Target, the protein archease from Sulfolobales: MKFEFFDHTADIGVRAFGRTLEEAFENAALAVFEIMTDTSKIEPKREISIEVDGYDLENLLYRWIESLIVYYDTELLIFNQFKVKINGLHLTAKVYGEKFDESRHERRTVVKAMTYHEMSIKENSEVEITFVVDI

Starting design, a 67-residue minibinder: MDFLRRLSDEDLAKFLRQSRILLRKMRSIPRDDERYELYKEFIENIHIRFLGSAENFDEFFEWLESQ

The two are predicted to dock like this:
């Protein structure tokens, strides 16, 4: 036998909940940063405004999460508070956090990208969002 | 690209570094992937943040892509 492949996971699945769609989007974002660090150690001292439009609800979620990952990639910003407003397929948000500081923040796993893999948004008595991110 | 002369040396360095990070992400995915257009939008947002408008973005993006 010349070689063998083995199972390898470079993904993390998230299930996030909210009483509203806005709250579920907020908790989905929090989960992404919890993958990367202990969000309880983040000081919410910088405010960033985010505005995204989607062509459907799944695309809106995709754009919402990916925009946050890009702030980490370009500015090393990590967030632990999110105030989301959704009107149709238009999302505005205020997000709060700070620059990653190796002396104060735990370095866990980097989230590379949002994906559509296993994405689901269910609006029953509670909103449930599932999705997968690449690491 | 004369429009970049408006930026201080420090701001120019930040602008180019952030733009190149996103270009690297774009180059790591298929050209027809939905993320390609999204990352291009993020580069345009960086352009607007530093330069105040999208006026020269097409020229800048063409140059950036060629690097």
């Amino acid at each position: 036998m010349k070689f063998e492949f083995f199972d390898h996971t470079a993904d993390i699945g998230v299930r996030a909940f909210g009483r509203t769609l806005e709250e579920a989007f907020e908790n989905a974002a929090l989960a992404v940063f919890e993958i990367m660090t202990d969000t309880s150690k983040i000081e919410p001292k910088r405010e960033i405004s985010i505005e995204v439009d989607g062509y459907d609800l799944e695309n809106l979620l995709y754009r919402w999460i990916e925009s946050l990952i890009v702030y980490y990639d370009t500015e090393l910003l990590i967030f632990n508070q999110f105030k989301v407003k959704i009107n149709g397929l238009h999302l505005t948000a205020k997000v709060y956090g700070e620059k990653f500081d190796e002396s104060r923040h735990e370095r866990r796993t980097v989230v590379k990208a949002m994906t559509y893999h296993e994405m689901s948004i269910k609006e029953n008595s509670e909103v449930e969002i599932t999705f997968v991110v690449d690491i | 690209m004369d429009f970049l002369r408006r930026l201080s040396d420090e701001d120019l360095a930040k602008f180019l570094r952030q733009s190149r990070i996103l270009l690297r992400k774009m180059r790591s995915i298929p050209r027809d992937d939905e993320r390609y257009e999204l990352y291009k939008e993020f580069i345009e947002n960086i352009h607007i943040r530093f330069l105040g408008s999208a006026e020269n973005f097409d020229e800048f993006f063409e140059w950036l892509e060629s690097q």

The site is largely helical. It runs from the target's N59, Y62 and R63, past E66, S67, V70 and Y71, to D73, T74 and E75. Strands contribute E51, V52, K112 and A113, and loops add Y55 and Y116. The binder meets this surface with its second helix (R17, Q18, I21, L22, K25) and its third (E34, R35, L38, Y39, E41, F42, R49).

Every structure and every gain or loss in binding described here comes from computation, not experiment. Each step alters the parent, meaning the best design so far.

## Step 1: position 18

The binder's Q18 rests against the target's T74. What does Q18K do?

The variant is predicted to bind worse, so the parent stays. Lysine might be expected to suit the nearby acidic E75 of the target, but the complex is too uncertain to show where it goes or to explain the loss.

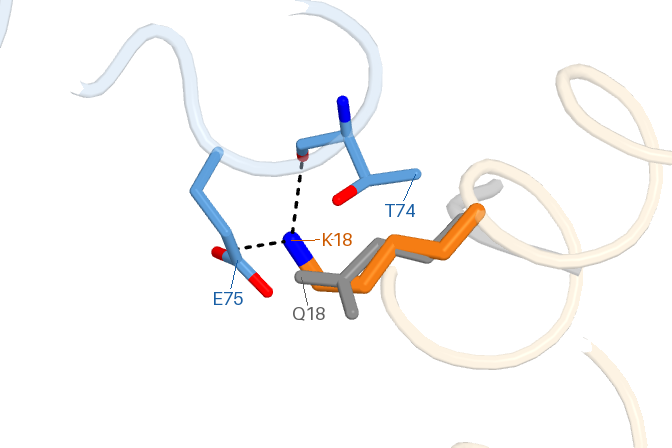
Q18K beside the target's T74 and E75, with the old side chain in gray, the new one in orange and target residues in blue. Each close-up shows one of several predicted models, with close polar atoms joined by dashes; the text goes by what most predictions agree on, which may be fewer bonds.

## Step 2: early in the third helix

What happens with E34P, R35D and L38F together?

This design is predicted to bind far better and becomes the parent. The binder's E34 hydrogen-bonded to the target's Y55 and Y116; P34 lies against Y55 and makes a backbone hydrogen bond to R63. The binder's R35 only touched Y62, whereas D35 keeps that contact, hydrogen-bonds to N59 and Y116, and forms a salt bridge with R63. F38 covers the target's R63 and E66, as leucine did, but leaves Y62.

The pose shifts too. The binder's K25 gains the target's E66 and V70, and Q18 bonds to the T74 backbone, while L22 loses T74 and E41 loses its salt bridge to R63. Replacing a positive charge with a negative one near R63 plausibly helps, but no single change can claim the gain.

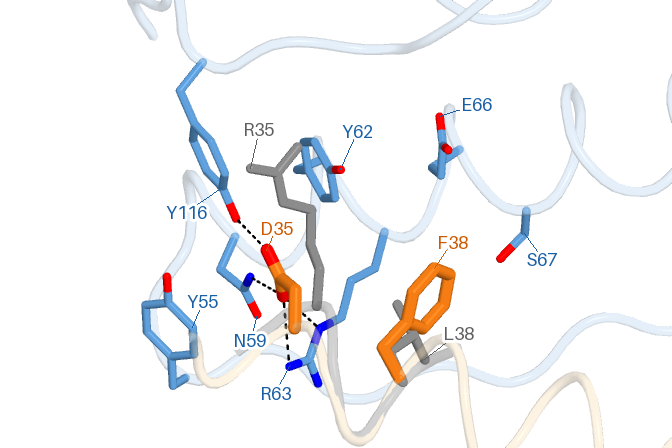
R35D and L38F near the target's N59, Y62, R63, E66 and Y116, with the old binder laid onto the new pose.

## Step 3: positions 22, 25 and 39

How do L22F, K25Y and Y39R fare?

Predicted binding is far worse, and no reliable pose emerges. In the parent, L22 touches the target's V70, K25 pairs with E66 and D73, and Y39 hydrogen-bonds to Y62 and E66. Tyrosine cannot replace the lysine's charge, and phenylalanine may crowd V70, though neither effect is isolated.

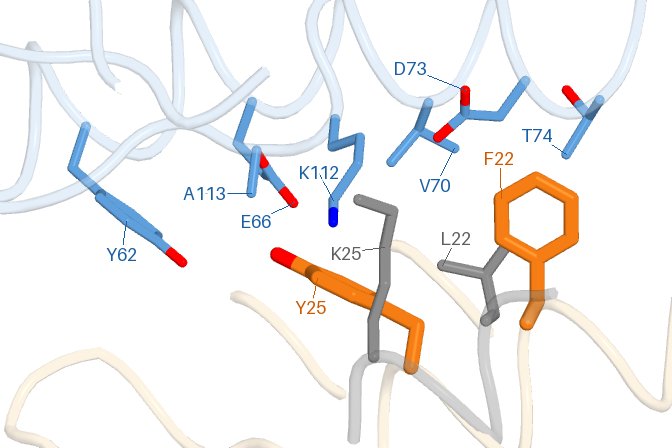
K25Y and L22F near the target's E66, V70, D73 and K112, with the variant laid onto the parent's pose.

## Step 4: positions 17, 39 and 42

What follows from R17H, Y39I and F42T?

The model cannot place this variant with confidence and predicts much worse binding. The parent's R17 bonds to the backbone of the target's T74, and F42 lies across S67, V70 and Y71. Threonine offers much less nonpolar surface than that ring, and isoleucine lacks the hydroxyl of Y39, so several losses may add up.

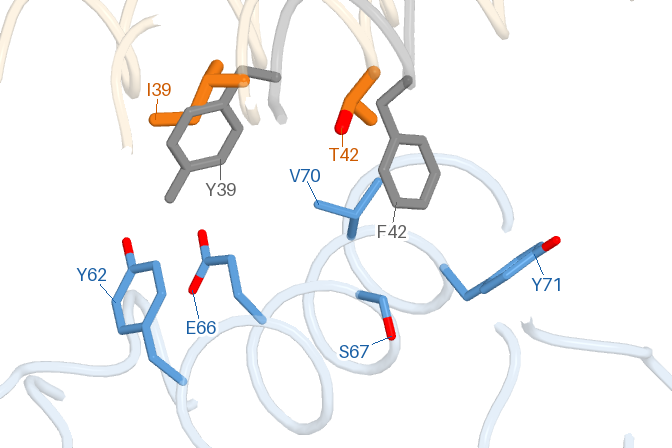
F42T and Y39I beside the target's Y62, E66, S67, V70 and Y71.

## Step 5: the same positions

And if the changes are R17E, Y39Q and F42L?

These too are predicted to bind far worse, with an uncertain pose. Glutamine can hydrogen-bond and leucine is hydrophobic, but neither has the broad face of the ring it replaces. E17 also brings a negative charge toward the target's acidic D73 and E75. Any of these could contribute.

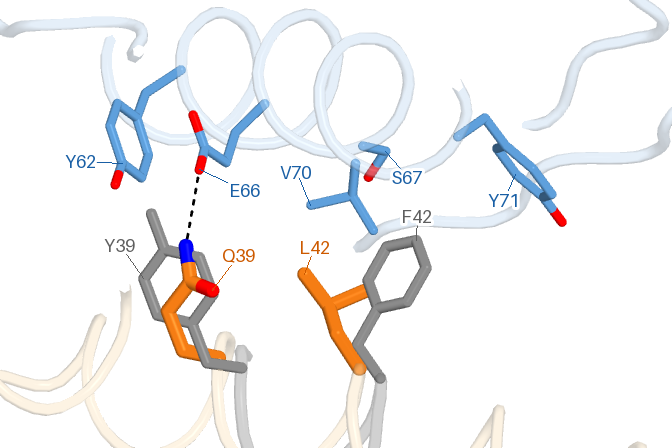
Y39Q and F42L beside the target's Y62, E66, S67, V70 and Y71.

## Step 6: three nonpolar residues

What is the effect of I21G, L22T and F42M?

Far worse binding is predicted, and the binder finds no dependable position. The parent's I21 sits against the target's D73 and T74. Glycine removes that side chain and tends to destabilize helices, while threonine and methionine alter the cover over the target's V70. Poorer packing is a reasonable guess.

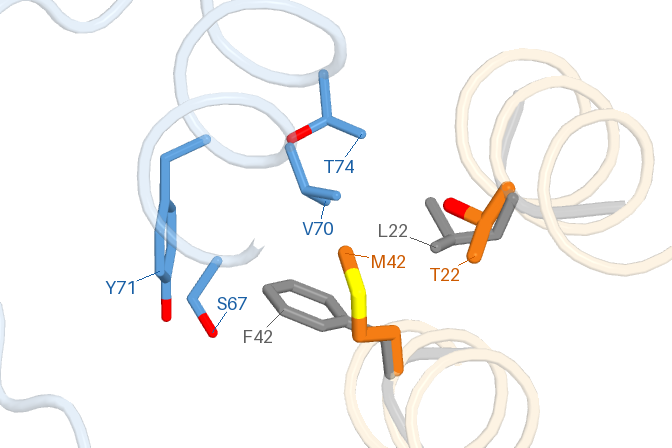
F42M and L22T near the target's S67, V70, Y71 and T74, with the variant laid onto the parent's pose.

## Step 7: positions 21, 25 and 42

How does the binder respond to I21V, K25R and F42V?

It is predicted to bind much worse, again without a trustworthy pose. The valines shorten the side chains that met the target from S67 to T74. Arginine keeps the charge of K25, but its wider tip may fit differently between the target's E66 and D73. The step cannot say whether arginine alone would be tolerated.

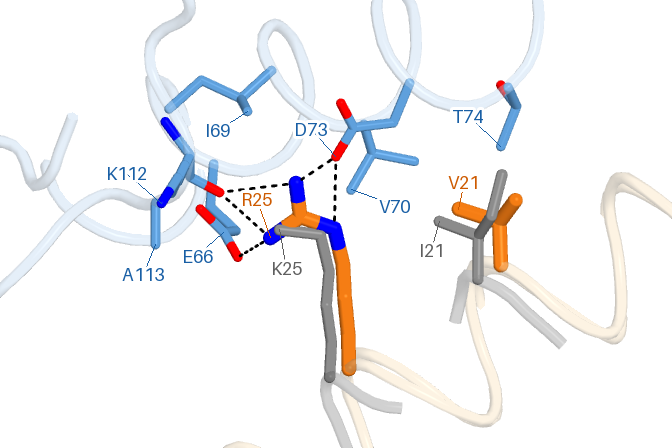
K25R and I21V near the target's E66, V70, D73, T74 and K112.

## Step 8: position 18 again

What does Q18K do in the parent from step 2?

Predicted binding is about the same, and the change is not kept. Like glutamine, K18 rests on the target's T74 and bonds to its backbone, and it adds a salt bridge to E75. Such a pair may gain little when it competes with water. The contrast with step 1 suggests that a change's effect depends on the design around it.

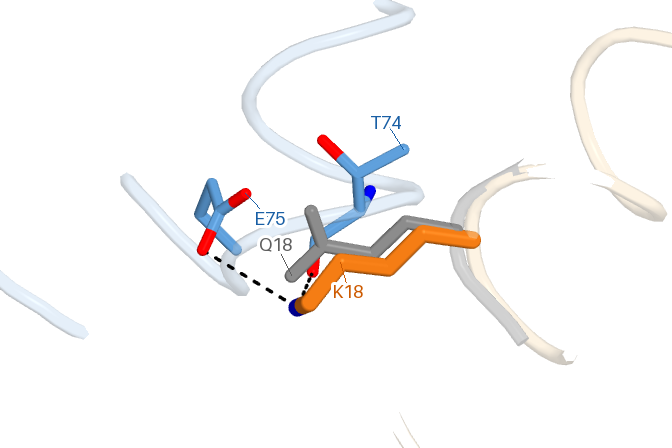
Q18K beside the target's T74 and E75.

## Step 9: positions 22, 38 and 49

What comes of L22Y, F38E and R49M?

The prediction is for far worse binding, with no settled pose. Methionine cannot keep the salt bridge from R49 to the target's E75, and tyrosine adds bulk by V70. Glutamate at 38 might pair with the target's R63, but it gives up the ring and sits near the like-charged E66.

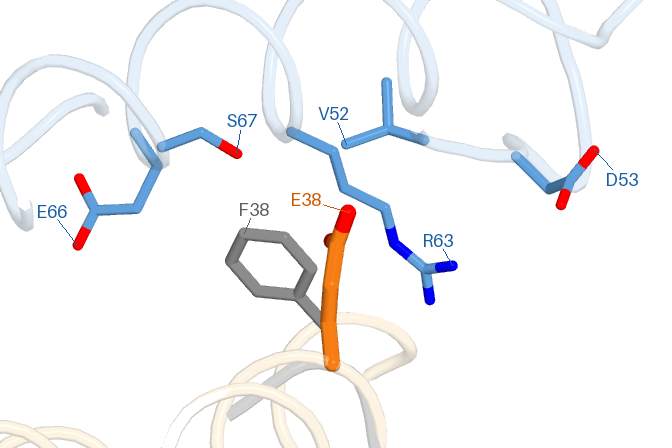
F38E near the target's R63, E66 and S67, with the variant laid onto the parent's pose.

## Step 10: the first helix

Does R5N make a difference?

The variant is predicted to bind about as well as the parent, which stays. Neither arginine nor asparagine at this position makes lasting contact with the target, consistent with the lack of effect.

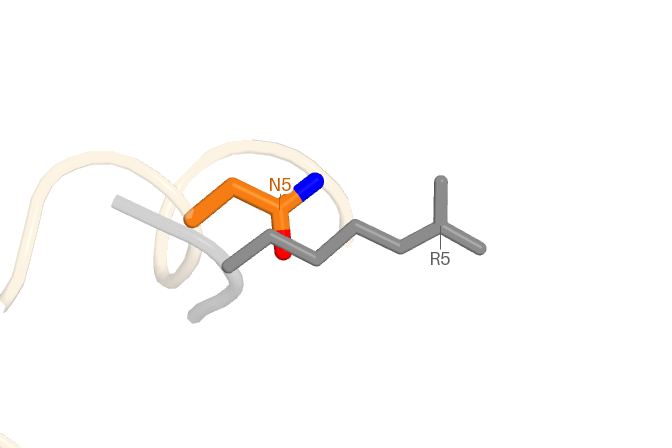
R5N, with no target residue close enough to be drawn.

## Step 11: along the second helix

How do R17N, I21Q and K25Y turn out?

They are predicted to make binding far worse, and the pose is unreliable. Both positive charges are removed from a stretch facing the target's acidic residues, and a polar side chain replaces I21 against D73 and T74. K25Y also appeared in step 3, which makes it a suspect without proving the case.

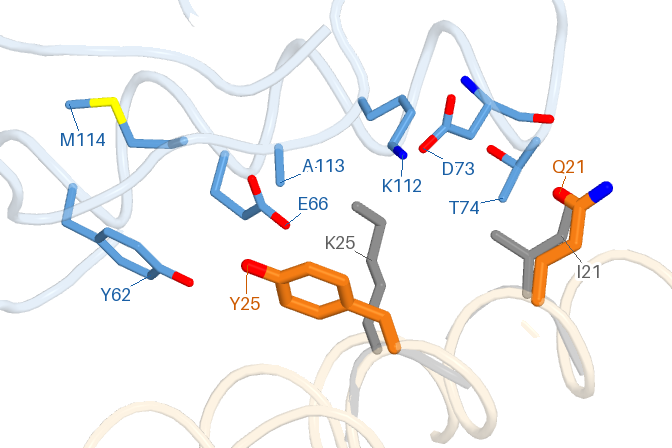
K25Y and I21Q near the target's E66, D73, T74 and K112, with the variant laid onto the parent's pose.

## Step 12: positions 18, 22 and 45

What if Q18K comes with L22V and N45K?

The combination is predicted to bind better and is the new parent. K18 keeps glutamine's contacts with the target's T74, and both leans on E75 and pairs with its charge. V22 only grazes V70 and T74, where leucine sat against V70. K45 brushes the target's E51, whereas asparagine had no stable partner. The binder's R17 loses its bond to T74.

Since Q18K alone was neutral in step 8, the gain presumably needs at least one of the other changes. Their faint contacts do not reveal which.

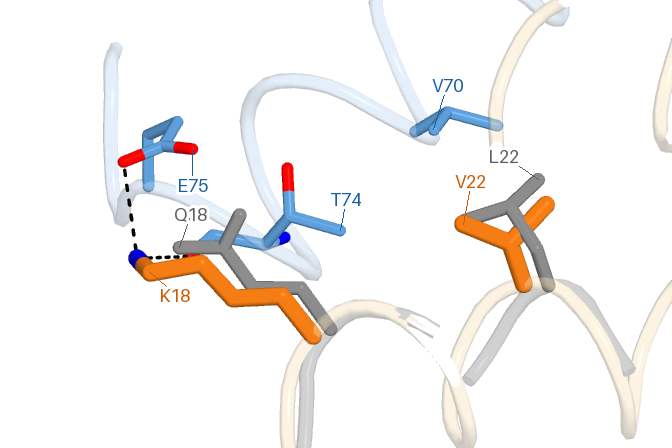
Q18K and L22V beside the target's V70, T74 and E75.

## Step 13: position 14

What does K14E do, in the binder's second helix?

Better binding is predicted, and this change is carried forward too. Neither residue holds a contact with the target. The hydrogen bond to the target's T74 backbone passes from K18 back to R17, an exchange that hardly explains the gain. Glutamate might steady the helix by pairing with those positive residues a turn away, but that is conjecture.

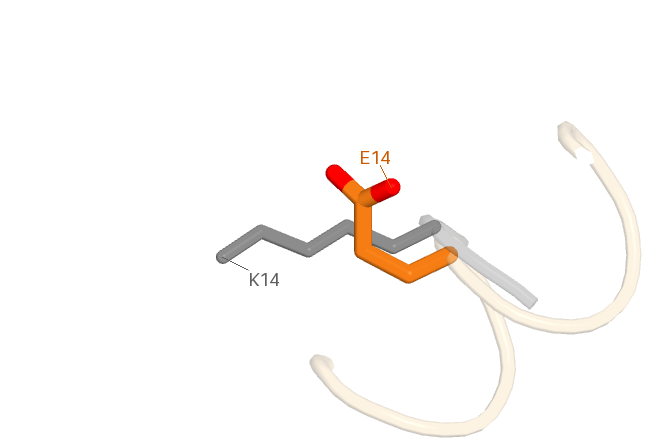
K14E, with no target residue close enough to be drawn.

## Step 14: position 25

What happens with K25N alone?

This variant is predicted to bind far worse. K25 forms salt bridges with the target's E66 and D73, lies against V70 and hydrogen-bonds to the backbone of K112. The short, neutral asparagine only skims E66, V70 and D73. The position therefore appears to need reach and positive charge, which also fits the results with tyrosine.

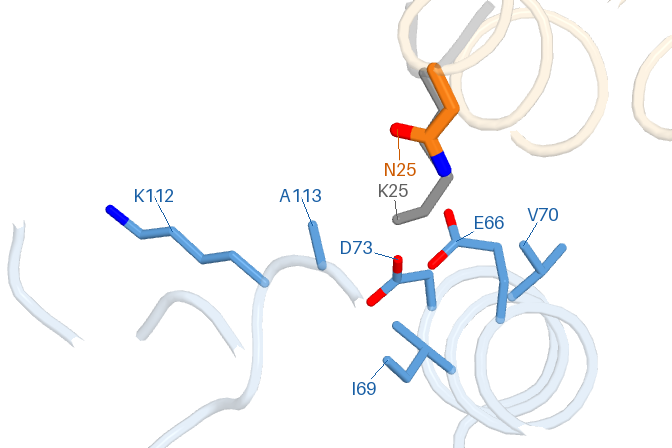
K25N among the target's E66, V70, D73 and K112.

## Step 15: position 38

How does F38Q compare with the parent?

Its predicted binding is much worse. F38 spreads over the target's R63, E66 and S67, while glutamine touches only R63 and bonds to its backbone. The new hydrogen bond apparently cannot repay the loss of a broad nonpolar face against those side chains.

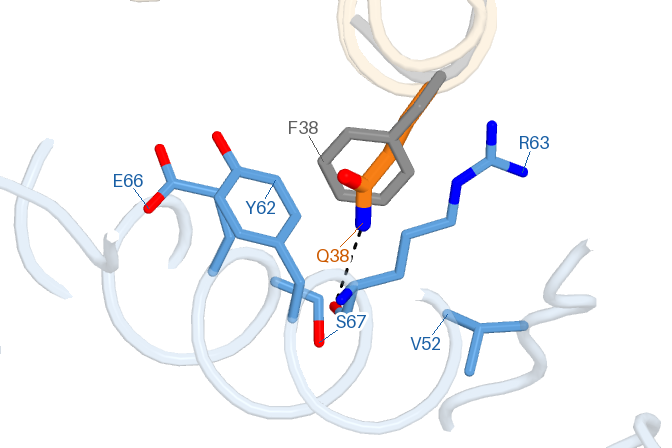
F38Q beside the target's R63, E66 and S67.

## Step 16: position 49

R49 pairs with the target's E75. What does R49E do?

Predicted binding is essentially unchanged, and the parent keeps arginine. The salt bridge gives way to neighboring negative charges, yet little follows. This pair probably contributes little, perhaps because water screens it and the binder's K18 still engages E75.

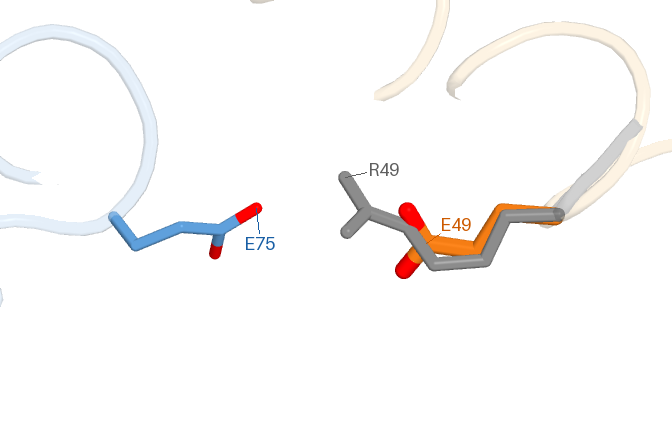
R49E beside the target's E75.

## Step 17: positions 18, 38 and 49

What is the result of K18R, F38R and R49A?

The design is predicted to bind far worse and has no convincing pose. K18R preserves the charge facing the target's E75, and step 16 suggests that R49 is dispensable. Suspicion falls on F38R, which removes the ring and puts a positive charge by the target's R63, although it is not tested alone.

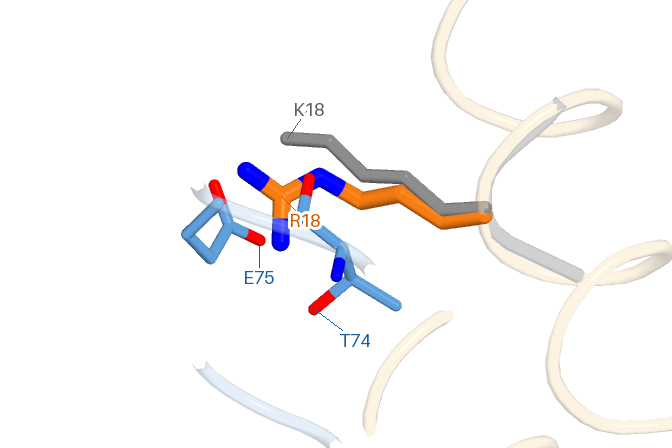
K18R beside the target's T74 and E75, with the variant laid onto the parent's pose.

## Step 18: along the third helix

How do D35N, F38I and F42Y fare together?

Much worse binding is predicted. N35 keeps the contacts with the target's N59, Y62 and Y116, but its link to R63 drops from a salt bridge to a hydrogen bond. I38 retains R63 and loses E66 and S67, much as glutamine did. Y42 still covers S67 and V70 but leaves Y71. Each position gives something up, and the shares cannot be separated.

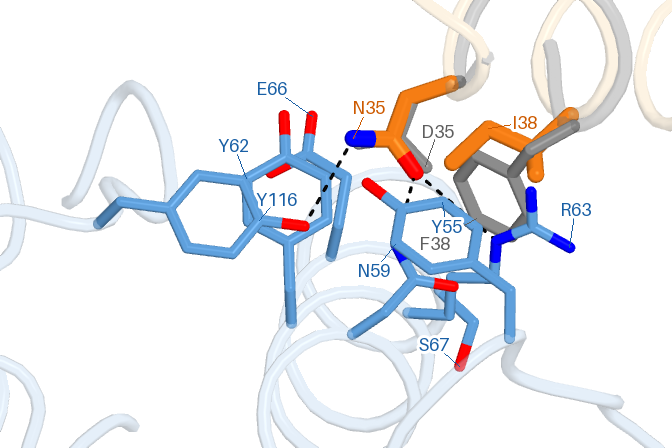
D35N and F38I near the target's N59, Y62, R63, E66, S67 and Y116.

## The resulting design

The best design is the parent from step 13, carrying K14E, Q18K, L22V, E34P, R35D, L38F and N45K. It is predicted to bind far better than the start, with a confidently modelled interface.

Its sequence: MDFLRRLSDEDLAEFLRKSRIVLRKMRSIPRDDPDYEFYKEFIEKIHIRFLGSAENFDEFFEWLESQ

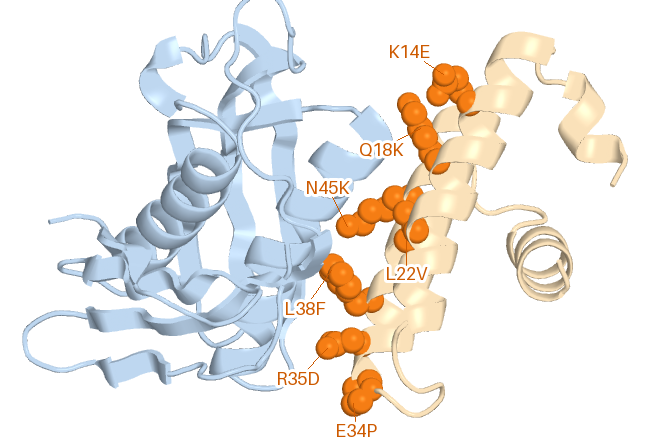
The whole final complex, with the target in pale blue, the binder in pale orange and side chains that differ from the start as orange spheres.

## What the target wants

The predictions most clearly favor lysine at binder position 25, reaching the target's E66, D73 and K112 backbone, and phenylalanine at 38, covering R63, E66 and S67. A single polar, neutral replacement at either position brings a large predicted loss.

On evidence from grouped changes, they also favor proline at 34 against the target's Y55, and aspartate at 35 among N59, R63 and Y116. I21 against D73 and T74, Y39 bonding to Y62 and E66, F42 over S67, V70 and Y71, and R17 at the T74 backbone are worth keeping, though none is tested alone.

Around the edges, the predictions favor glutamate at 14 and the combination of K18, V22 and K45, while the changes at 5 and 49 make little difference. They argue against removing the charge at 25, shrinking the nonpolar side chains along the target's helix, or trading an aromatic face for an extra hydrogen bond.